The target was 2-oxo-4-hydroxy-4-carboxy-5-ureidoimidazoline decarboxylase from peanut (Arachis hypogaea), or possibly one domain of it. Its site was a largely helical surface where aliphatic and aromatic side chains lay among charged ones. The binder was a nanobody, numbered here sequentially along its chain. All structures and effects were predicted by computer, and real binding may differ.

Target sequence: MIDTSPFSSLDHATSFARQLWFKESCIQSWLDAFSGQSHVYRAISHAPGSMMREMLQWDRKYRAKFGFEFRTSTETWCSQEILDEVKSRYENTLVVELDIAAWEEFKLIAHGLERLWDSKKDSDFVLFI

Starting nanobody: QVQLAETGGGLVQPGGARTLSCAASESIFPNNPFGWYRQAPGKPRELVAEISSEGVTGYGDSLKGRFTISRDNAANTVNLQMNNLAPEDTALYYCNALLYLAGRTVNYWGQGTQVTVSS

The predicted pose of the binder on its target:
Amino acid sequence: MIDTSPFSSLDHATSFARQLWFKESCIQSWLDAFSGQSHVYRAISHAPGSMMREMLQWDRKYRAKFGFEFRTSTETWCSQEILDEVKSRYENTLVVELDIAAWEEFKLIAHGLERLWDSKKDSDFVLFI
Amino acid sequence: QVQLAETGGGLVQPGGARTLSCAASESIFPNNPFGWYRQAPGKPRELVAEISSEGVTGYGDSLKGRFTISRDNAANTVNLQMNNLAPEDTALYYCNALLYLAGRTVNYWGQGTQVTVSS
């Protein structure tokens, strides 16, 4: 079945997801989304031993300060870039970091919608949120 | 266009109360955190209060629980209620919005509103 999606375009689907994520979700829904493995681990296997130790130390500091796992939408597996990001964001207050993590997670959601939309070409897939 | 406009400053007697208001352009409200900062002459700017898009609040250590931040999504405003004001609360008070633009965070500041506590 072609074109049975309730959304007429990727832009409409993304706007609907943005509304659900930011306006309809409670804070516990965000914290649940942030409970997966820390994104520091995306590039840790590519890091030299001393950098790996530093990344693990900062990951622990981040989790201890904010109470949730580090979330990033970065496309890079560059260990130094991820290390720099966690250090920079560690300086935020909980109030600020909560909203930044929510924005990063939404960017991951939007990327996932893009991938599902691209795979729709030959299927009856209907995108629901 | 990001726009922040503080109101509510002025002269107040010790022990008095005052509410500061920050009007934000609709394009940045309600999905971003806001804060109030203050700067007394010769001192660094310091955090007074902050509030997330979901209403989670934080306060500066110096404030003994006398200040309350809130946000009104219908009015696109962030308010700071200050109670039991003392001369050490005299400062220029700034509204801050933290926006997520093009993959980076950007801080926007208002012009500030002066609160002066004097006998």
């Amino acid at each position: 079945m072609i074109d049975t999606s309730p959304f007429s375009s990727l832009d409409h689907a993304t706007s609907f997801a943005r509304q659900l994520w930011f306006k309809e979700s409670c804070i516990q829904s965000w914290l649940d989304a942030f409970s997966g493995q820390s994104h520091v681990y995306r590039a840790i296997s590519h890091a030299p031993g001393s950098m790996m130790r530093e990344m693990l130390q900062w990951d622990r500091k981040y989790r201890a300060k904010f109470g949730f796992e580090f979330r990033t939408s970065t496309e890079t597996w560059c260990s130094q870039e991820i290390l720099d990001e966690v250090k920079s964001r560690y300086e935020n207050t909980l109030v600020v970091e909560l909203d930044i993590a929510a924005w990063e997670e939404f960017k991951l959601i939007a990327h996932g919608l893009e991938r599902l939309w691209d795979s729709k070409k030959d299927s009856d897939f209907v995108l629901f949120i | 266009q990001v726009q922040l406009a503080e109101t509510g400053g002025g002269l107040v007697q010790p022990g008095g109360a005052r509410t500061l208001s920050c009007a934000a352009s609709e394009s940045i409200f309600p999905n971003n955190p806001f804060g109030w900062y203050r700067q007394a002459p010769g001192k660094p700017r310091e955090l007074v209060a902050e509030i997330s898009s979901e209403g989670v609040t934080g306060y500066g250590d110096s404030l003994k629980g006398r200040f309350t931040i809130s946000r009104d999504n219908a009015a696109n405003t962030v308010n700071l209620q200050m109670n039991n004001l003392a001369p050490e609360d005299t400062a220029l008070y700034y509204c801050n919005a933290l926006l997520y633009l093009a993959g980076r965070t950007v801080n926007y500041w208002g012009q500030g509103t002066q609160v002066t506590v004097s006998s």

## Design 1

E50L and V56A altered the binder's CDR2, where Glu50 hydrogen-bonded to target Thr93 and lay against Val95, and Val56 touched target Leu98. Once both were in the sequence, predicted affinity was far lower. No reliable pose emerged, perhaps because leucine cannot form the hydrogen bond and alanine covers less hydrophobic surface.

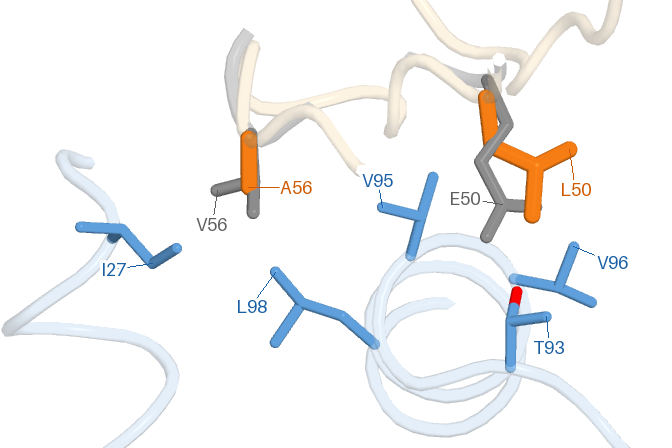
E50L and V56A overlaid on the earlier pose near target Thr93, Val95 and Leu98, with old side chains gray, new ones orange and target residues blue. In every panel, a dashed line is a polar contact in that particular model; the description keeps to bonds found in a majority of the models.

## Design 2

S53Y replaced a serine that hydrogen-bonded to target Asp99 through both backbone and side chain, while G58V replaced a glycine grazing target Val95. In silico, the pair lowered affinity sharply. The binder could not be placed with confidence; tyrosine may have been too large to reproduce serine's close polar fit.

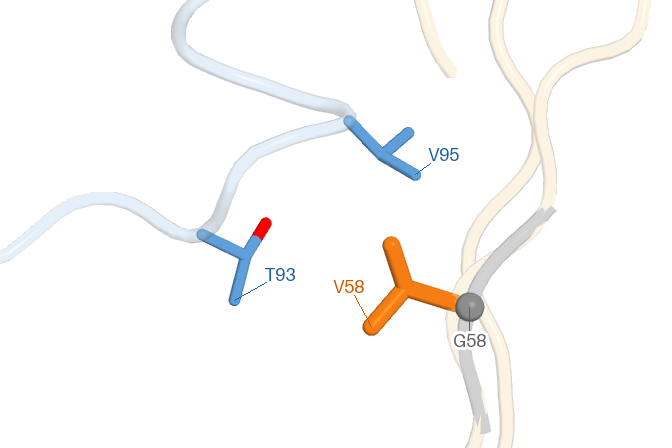
G58V overlaid on the earlier pose beside target Thr93 and Val95.

## Design 3

G58N changed the same glycine. Y100P removed a CDR3 tyrosine that rested against target Trp103 and Glu104 and hydrogen-bonded to the latter. Swapped into the starting design, these mutations severely impaired predicted binding. No dependable pose remained, plausibly because proline removed the aromatic surface and constrained the loop.

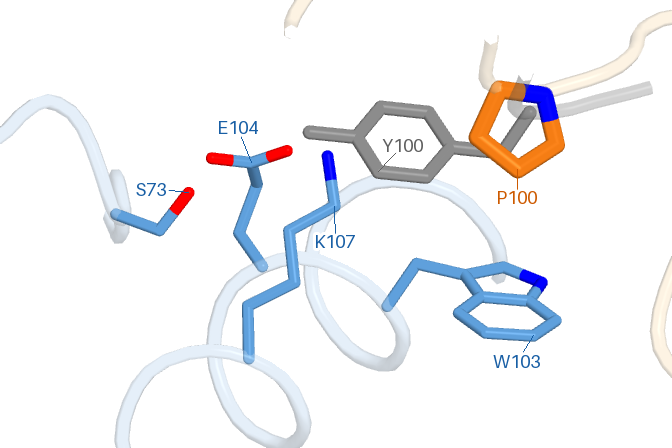
Y100P near target Trp103 and Glu104.

## Design 4

P33R replaced a CDR1 proline lying against target Val96 and Asp99, and S52K a serine brushing target Val95 and Asp99. With both in place, predicted affinity fell steeply and the pose became uncertain. Long, charged side chains probably lacked room here, despite the nearby acid.

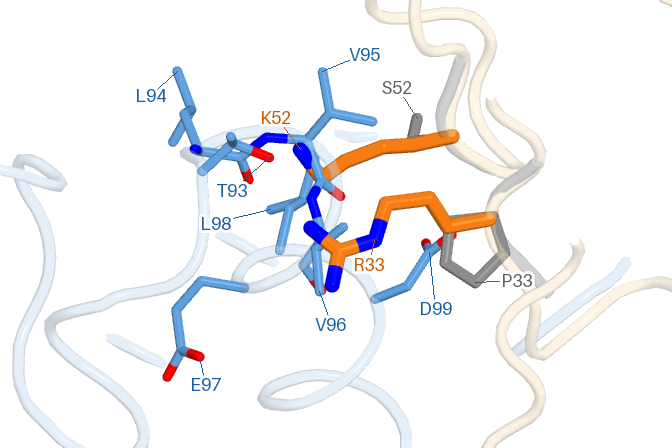
P33R and S52K overlaid on the earlier pose near target Val95, Val96 and Asp99.

## Design 5

S52T added a methyl group to that serine, and T105K replaced a CDR3 threonine touching target Ile100. In silico, affinity dropped greatly, and no convincing complex formed. Threonine's branch may have crowded position 52, or lysine may have suited the target's isoleucine poorly.

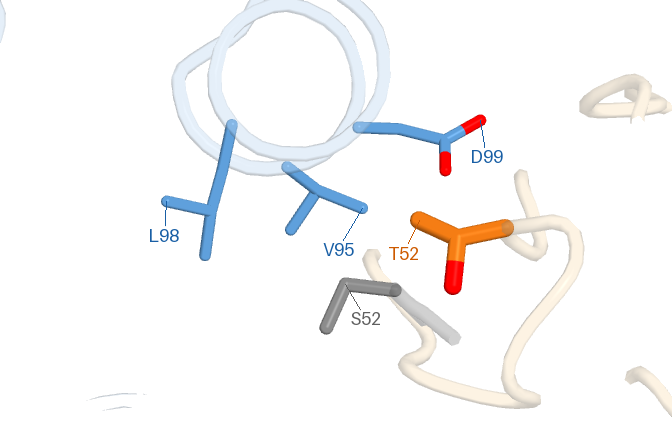
S52T near target Val95, Leu98 and Asp99.

## Design 6

E54L replaced a glutamate resting against target Trp30, and L98F a binder leucine touching target Val96. Introduced together, they impaired predicted binding. The new leucine reached target Ile27 as well as Trp30, and the phenylalanine still met Val96, so the contacts did not explain the decline.

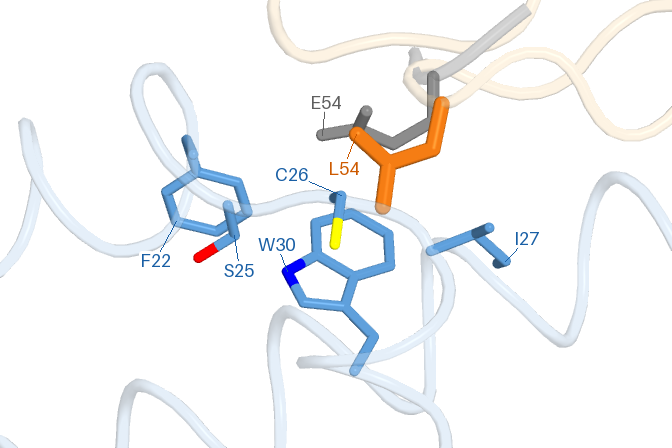
E54L near target Ile27 and Trp30.

## Design 7

E50V removed the glutamate bonded to target Thr93, and T105L the threonine beside target Ile100. Once both were present, predicted affinity was much lower, with no trustworthy pose. As in design 1, a hydrophobic residue at position 50 could not supply the hydrogen bond, a possible shared cause.

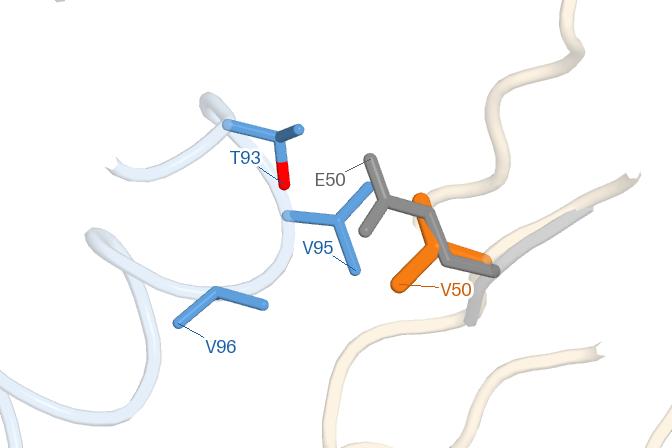
E50V overlaid on the earlier pose near target Thr93 and Val95.

## Design 8

N31G removed a CDR1 side chain touching target Phe22 and Trp103, at a position whose backbone hydrogen-bonded to Trp103. I51V shortened a residue only skimming target Val95. In silico, the pair raised affinity, and both were carried forward as the best design so far.

Binder Gly31 kept the backbone bond, and Val51 remained peripheral. Elsewhere, binder Glu26 gained a salt bridge with target Lys23, and binder Glu54 reached target Cys26 and Ile27. Trimming the side chains may have let the loops settle more favorably.

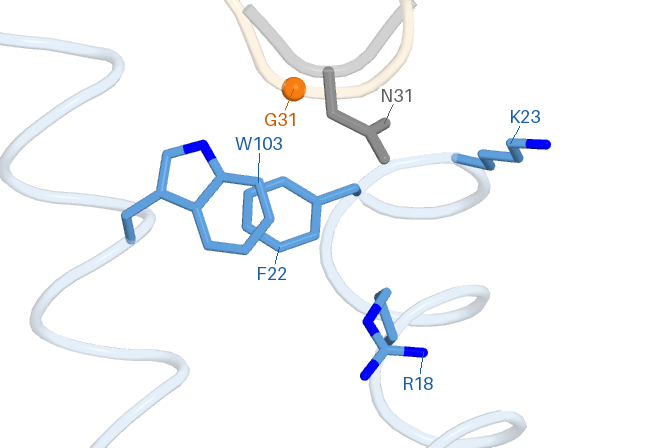
N31G near target Phe22, Lys23 and Trp103.

## Design 9

E54K reversed the charge beside target Cys26, Ile27 and Trp30. Y100F removed the hydroxyl from a tyrosine that now touched target Ile100, Trp103 and Glu104 and still hydrogen-bonded to Glu104. Swapped into the best design so far, these mutations boosted predicted binding, and both were kept.

Binder Lys54 hydrogen-bonded to the backbone of target Phe22 and Ser25 while lying along Ile27 and Trp30. Lysine can donate to backbone carbonyls, as glutamate cannot, which may explain the gain. Binder Phe100 retained target Trp103, suggesting that the bond to Glu104 was dispensable.

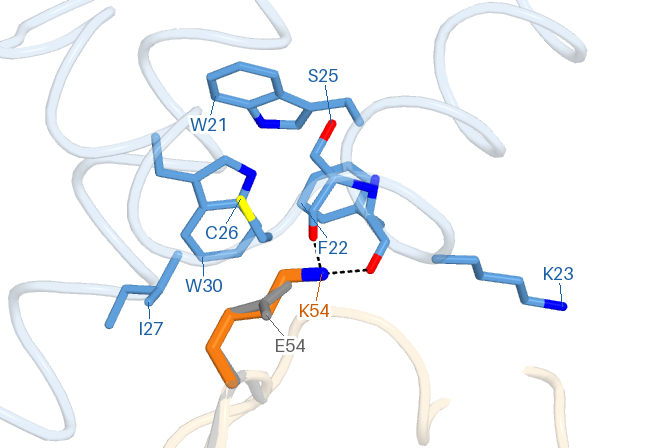
E54K near target Phe22, Ser25, Ile27 and Trp30.

## Design 10

L99K and L101G replaced CDR3 leucines that made no consistent contact with the target. With both in the sequence, predicted affinity was higher, and this became the best design so far.

Binder Lys99 made no lasting contact, Gly101 only grazed target Trp103, and the salt bridge from binder Glu26 to target Lys23 disappeared. These contacts did not account for the gain, although altered loop flexibility might have contributed.

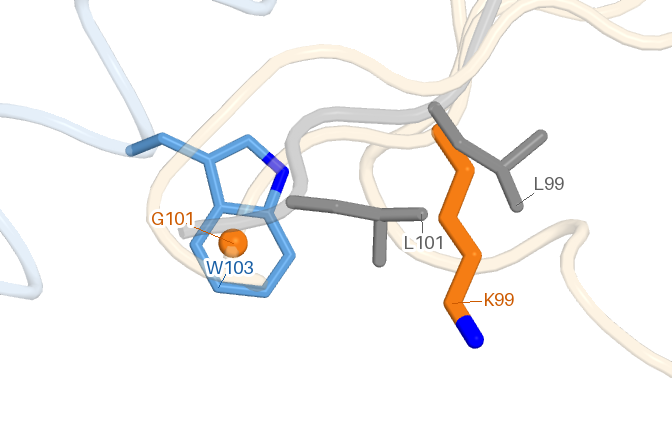
L99K and L101G, with the old binder overlaid on the new pose near target Trp103.

## Design 11

E50L and S53R replaced the residues hydrogen-bonded to target Thr93 and Asp99, respectively. In silico, they reduced affinity drastically and left the pose unresolved. Arginine can pair with aspartate, but its length probably suited this close approach poorly, and leucine again offered Thr93 no polar partner.

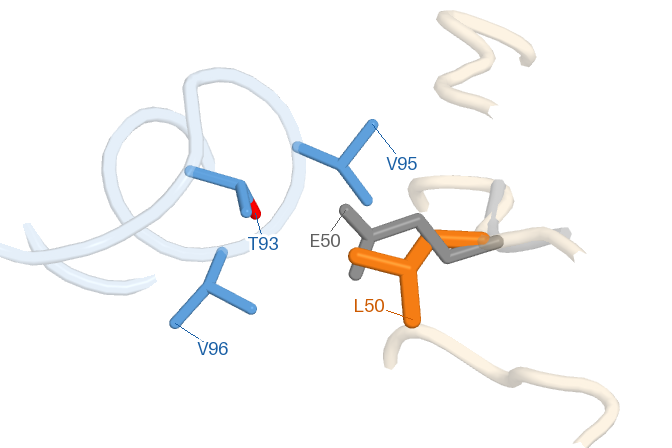
E50L overlaid on the earlier pose near target Thr93 and Val95.

## Design 12

S52R replaced a serine now seated against target Val95, and G58L the glycine at that valine's edge. Placed in the best design so far, they greatly weakened predicted binding. No credible pose was found, perhaps because the added bulk crowded Val95.

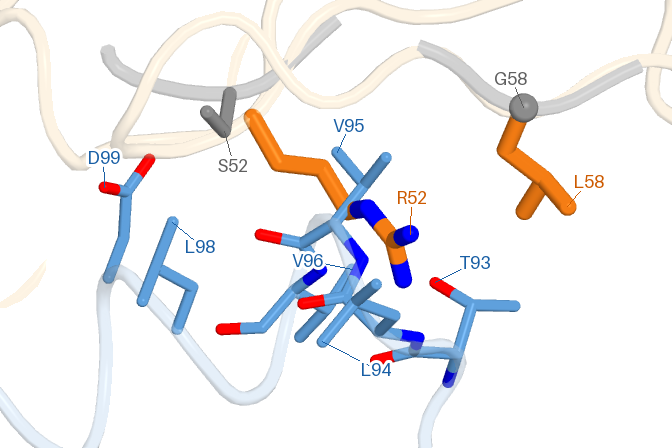
S52R and G58L overlaid on the earlier pose around target Val95.

## Design 13

G58L was next paired with F100W, which enlarged a ring now touching target Asp99, Ile100 and Trp103. Once both were present, predicted affinity was lower.

Binder Leu58 met target Thr93, while Trp100 touched target Arg89, Ile100, Trp103 and Glu104 and hydrogen-bonded to Glu104. Binder Asn32 also gained a hydrogen bond to target Trp103. These added contacts left the loss unexplained.

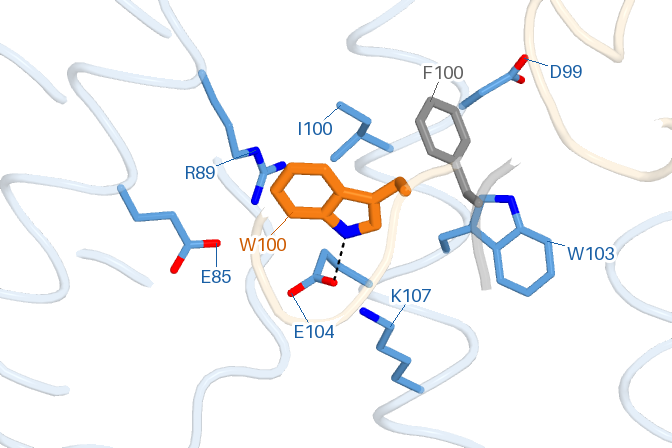
F100W near target Arg89, Ile100, Trp103 and Glu104.

## Design 14

P30L replaced a CDR1 proline against target Lys23, and K54Y the lysine bonded to the backbone of target Phe22 and Ser25. In silico, affinity fell markedly.

Binder Leu30 spread across target Arg18, Phe22 and Lys23, and Tyr54 lay against target Cys26, Ile27 and Trp30. The salt bridge from binder Glu26 returned, but the lysine's backbone bonds were gone, and their loss may have outweighed the extra packing.

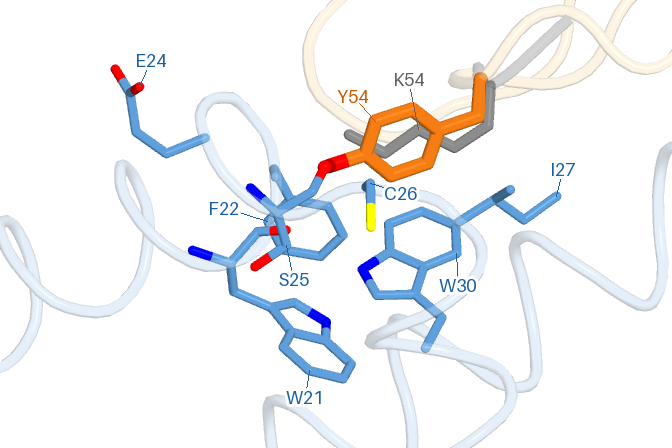
K54Y near target Phe22, Ser25, Ile27 and Trp30.

## Design 15

S52R, beside target Val95, was combined with F100W, beside target Ile100 and Trp103. Swapped into the best design so far, they badly impaired predicted binding and gave no reliable pose. Since F100W and G58L had together retained a pose, arginine at position 52 was the likelier cause both here and in design 12.

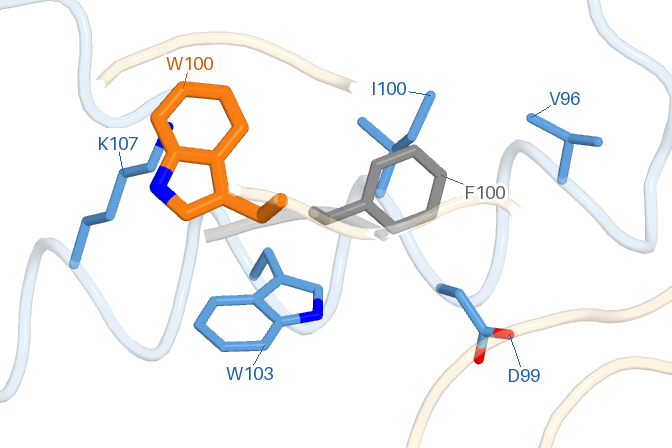
F100W overlaid on the earlier pose near target Ile100 and Trp103.

## Design 16

P33I replaced the proline against target Asp99, and F100R the ring against target Asp99, Ile100 and Trp103. With both in the sequence, predicted affinity was far lower.

Binder Ile33 touched target Val96 and Asp99. Binder Arg100 formed salt bridges with target Glu85 and Glu104 but approached the positively charged Arg89. Meanwhile, binder Pro30, Ser52 and Val56 lost contact with target Lys23, Val95 and Leu94, respectively. Repulsion or a shifted fit may have outweighed the salt bridges.

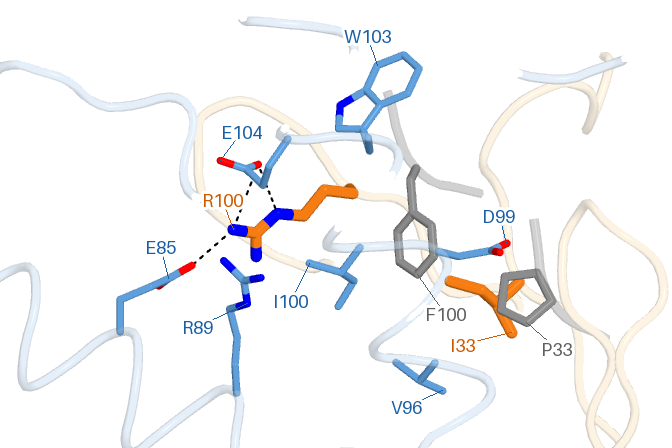
P33I and F100R near target Glu85, Arg89, Val96 and Glu104.

## Design 17

G58N and G101M replaced glycines in marginal contact with target Val95 and Trp103, respectively. In silico, the pair lowered affinity.

Binder Asn58 only brushed target Thr93 and Val95, and Met101 skimmed target Lys107, although binder Asn32 gained a hydrogen bond to target Trp103. The new side chains may have cost flexibility while adding little packing.

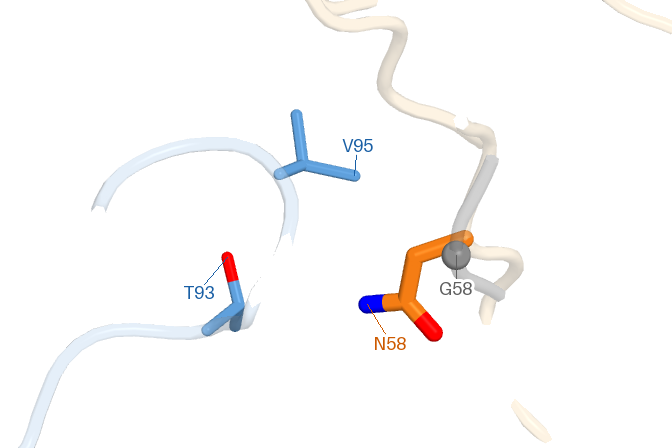
G58N near target Thr93 and Val95.

## What the predictions favor

Design 10 was the best overall. It carried N31G, I51V, E54K, L99K, Y100F and L101G, had a confidently modelled interface, and was predicted to bind far better than the starting nanobody.

Final sequence: QVQLAETGGGLVQPGGARTLSCAASESIFPGNPFGWYRQAPGKPRELVAEVSSKGVTGYGDSLKGRFTISRDNAANTVNLQMNNLAPEDTALYYCNALKFGAGRTVNYWGQGTQVTVSS

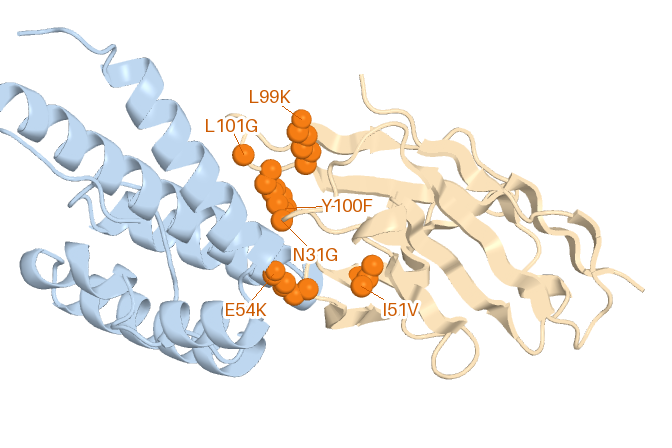
The final complex, with the target pale blue, the binder pale orange and side chains that differ from the start as orange spheres.

Because mutations came in pairs, individual preferences remain inferences. In CDR2, the predictions favor glutamate at position 50 to bond with target Thr93, and small serines at 52 and 53 to fit against target Val95 and Asp99. Lysine at 54 suits the target's backbone at Phe22 and Ser25 and its hydrophobic Ile27 and Trp30, while valine at 56 covers target Leu94 and Leu98.

In CDR1, they favor compact residues: prolines at 30 and 33 against target Lys23 and Asp99, and glycine at 31 with its backbone bonded to target Trp103. In CDR3, they favor leucine at 98 against target Val96, phenylalanine at 100 against target Ile100 and Trp103, and glycine at 101.

They weigh against hydrophobic replacements at binder position 50, added bulk at 33, 52, 53 or 58, and proline, arginine or tryptophan at 100. On this surface, preserving a close fit and well-placed hydrogen bonds appeared to matter more than adding contacts with larger side chains.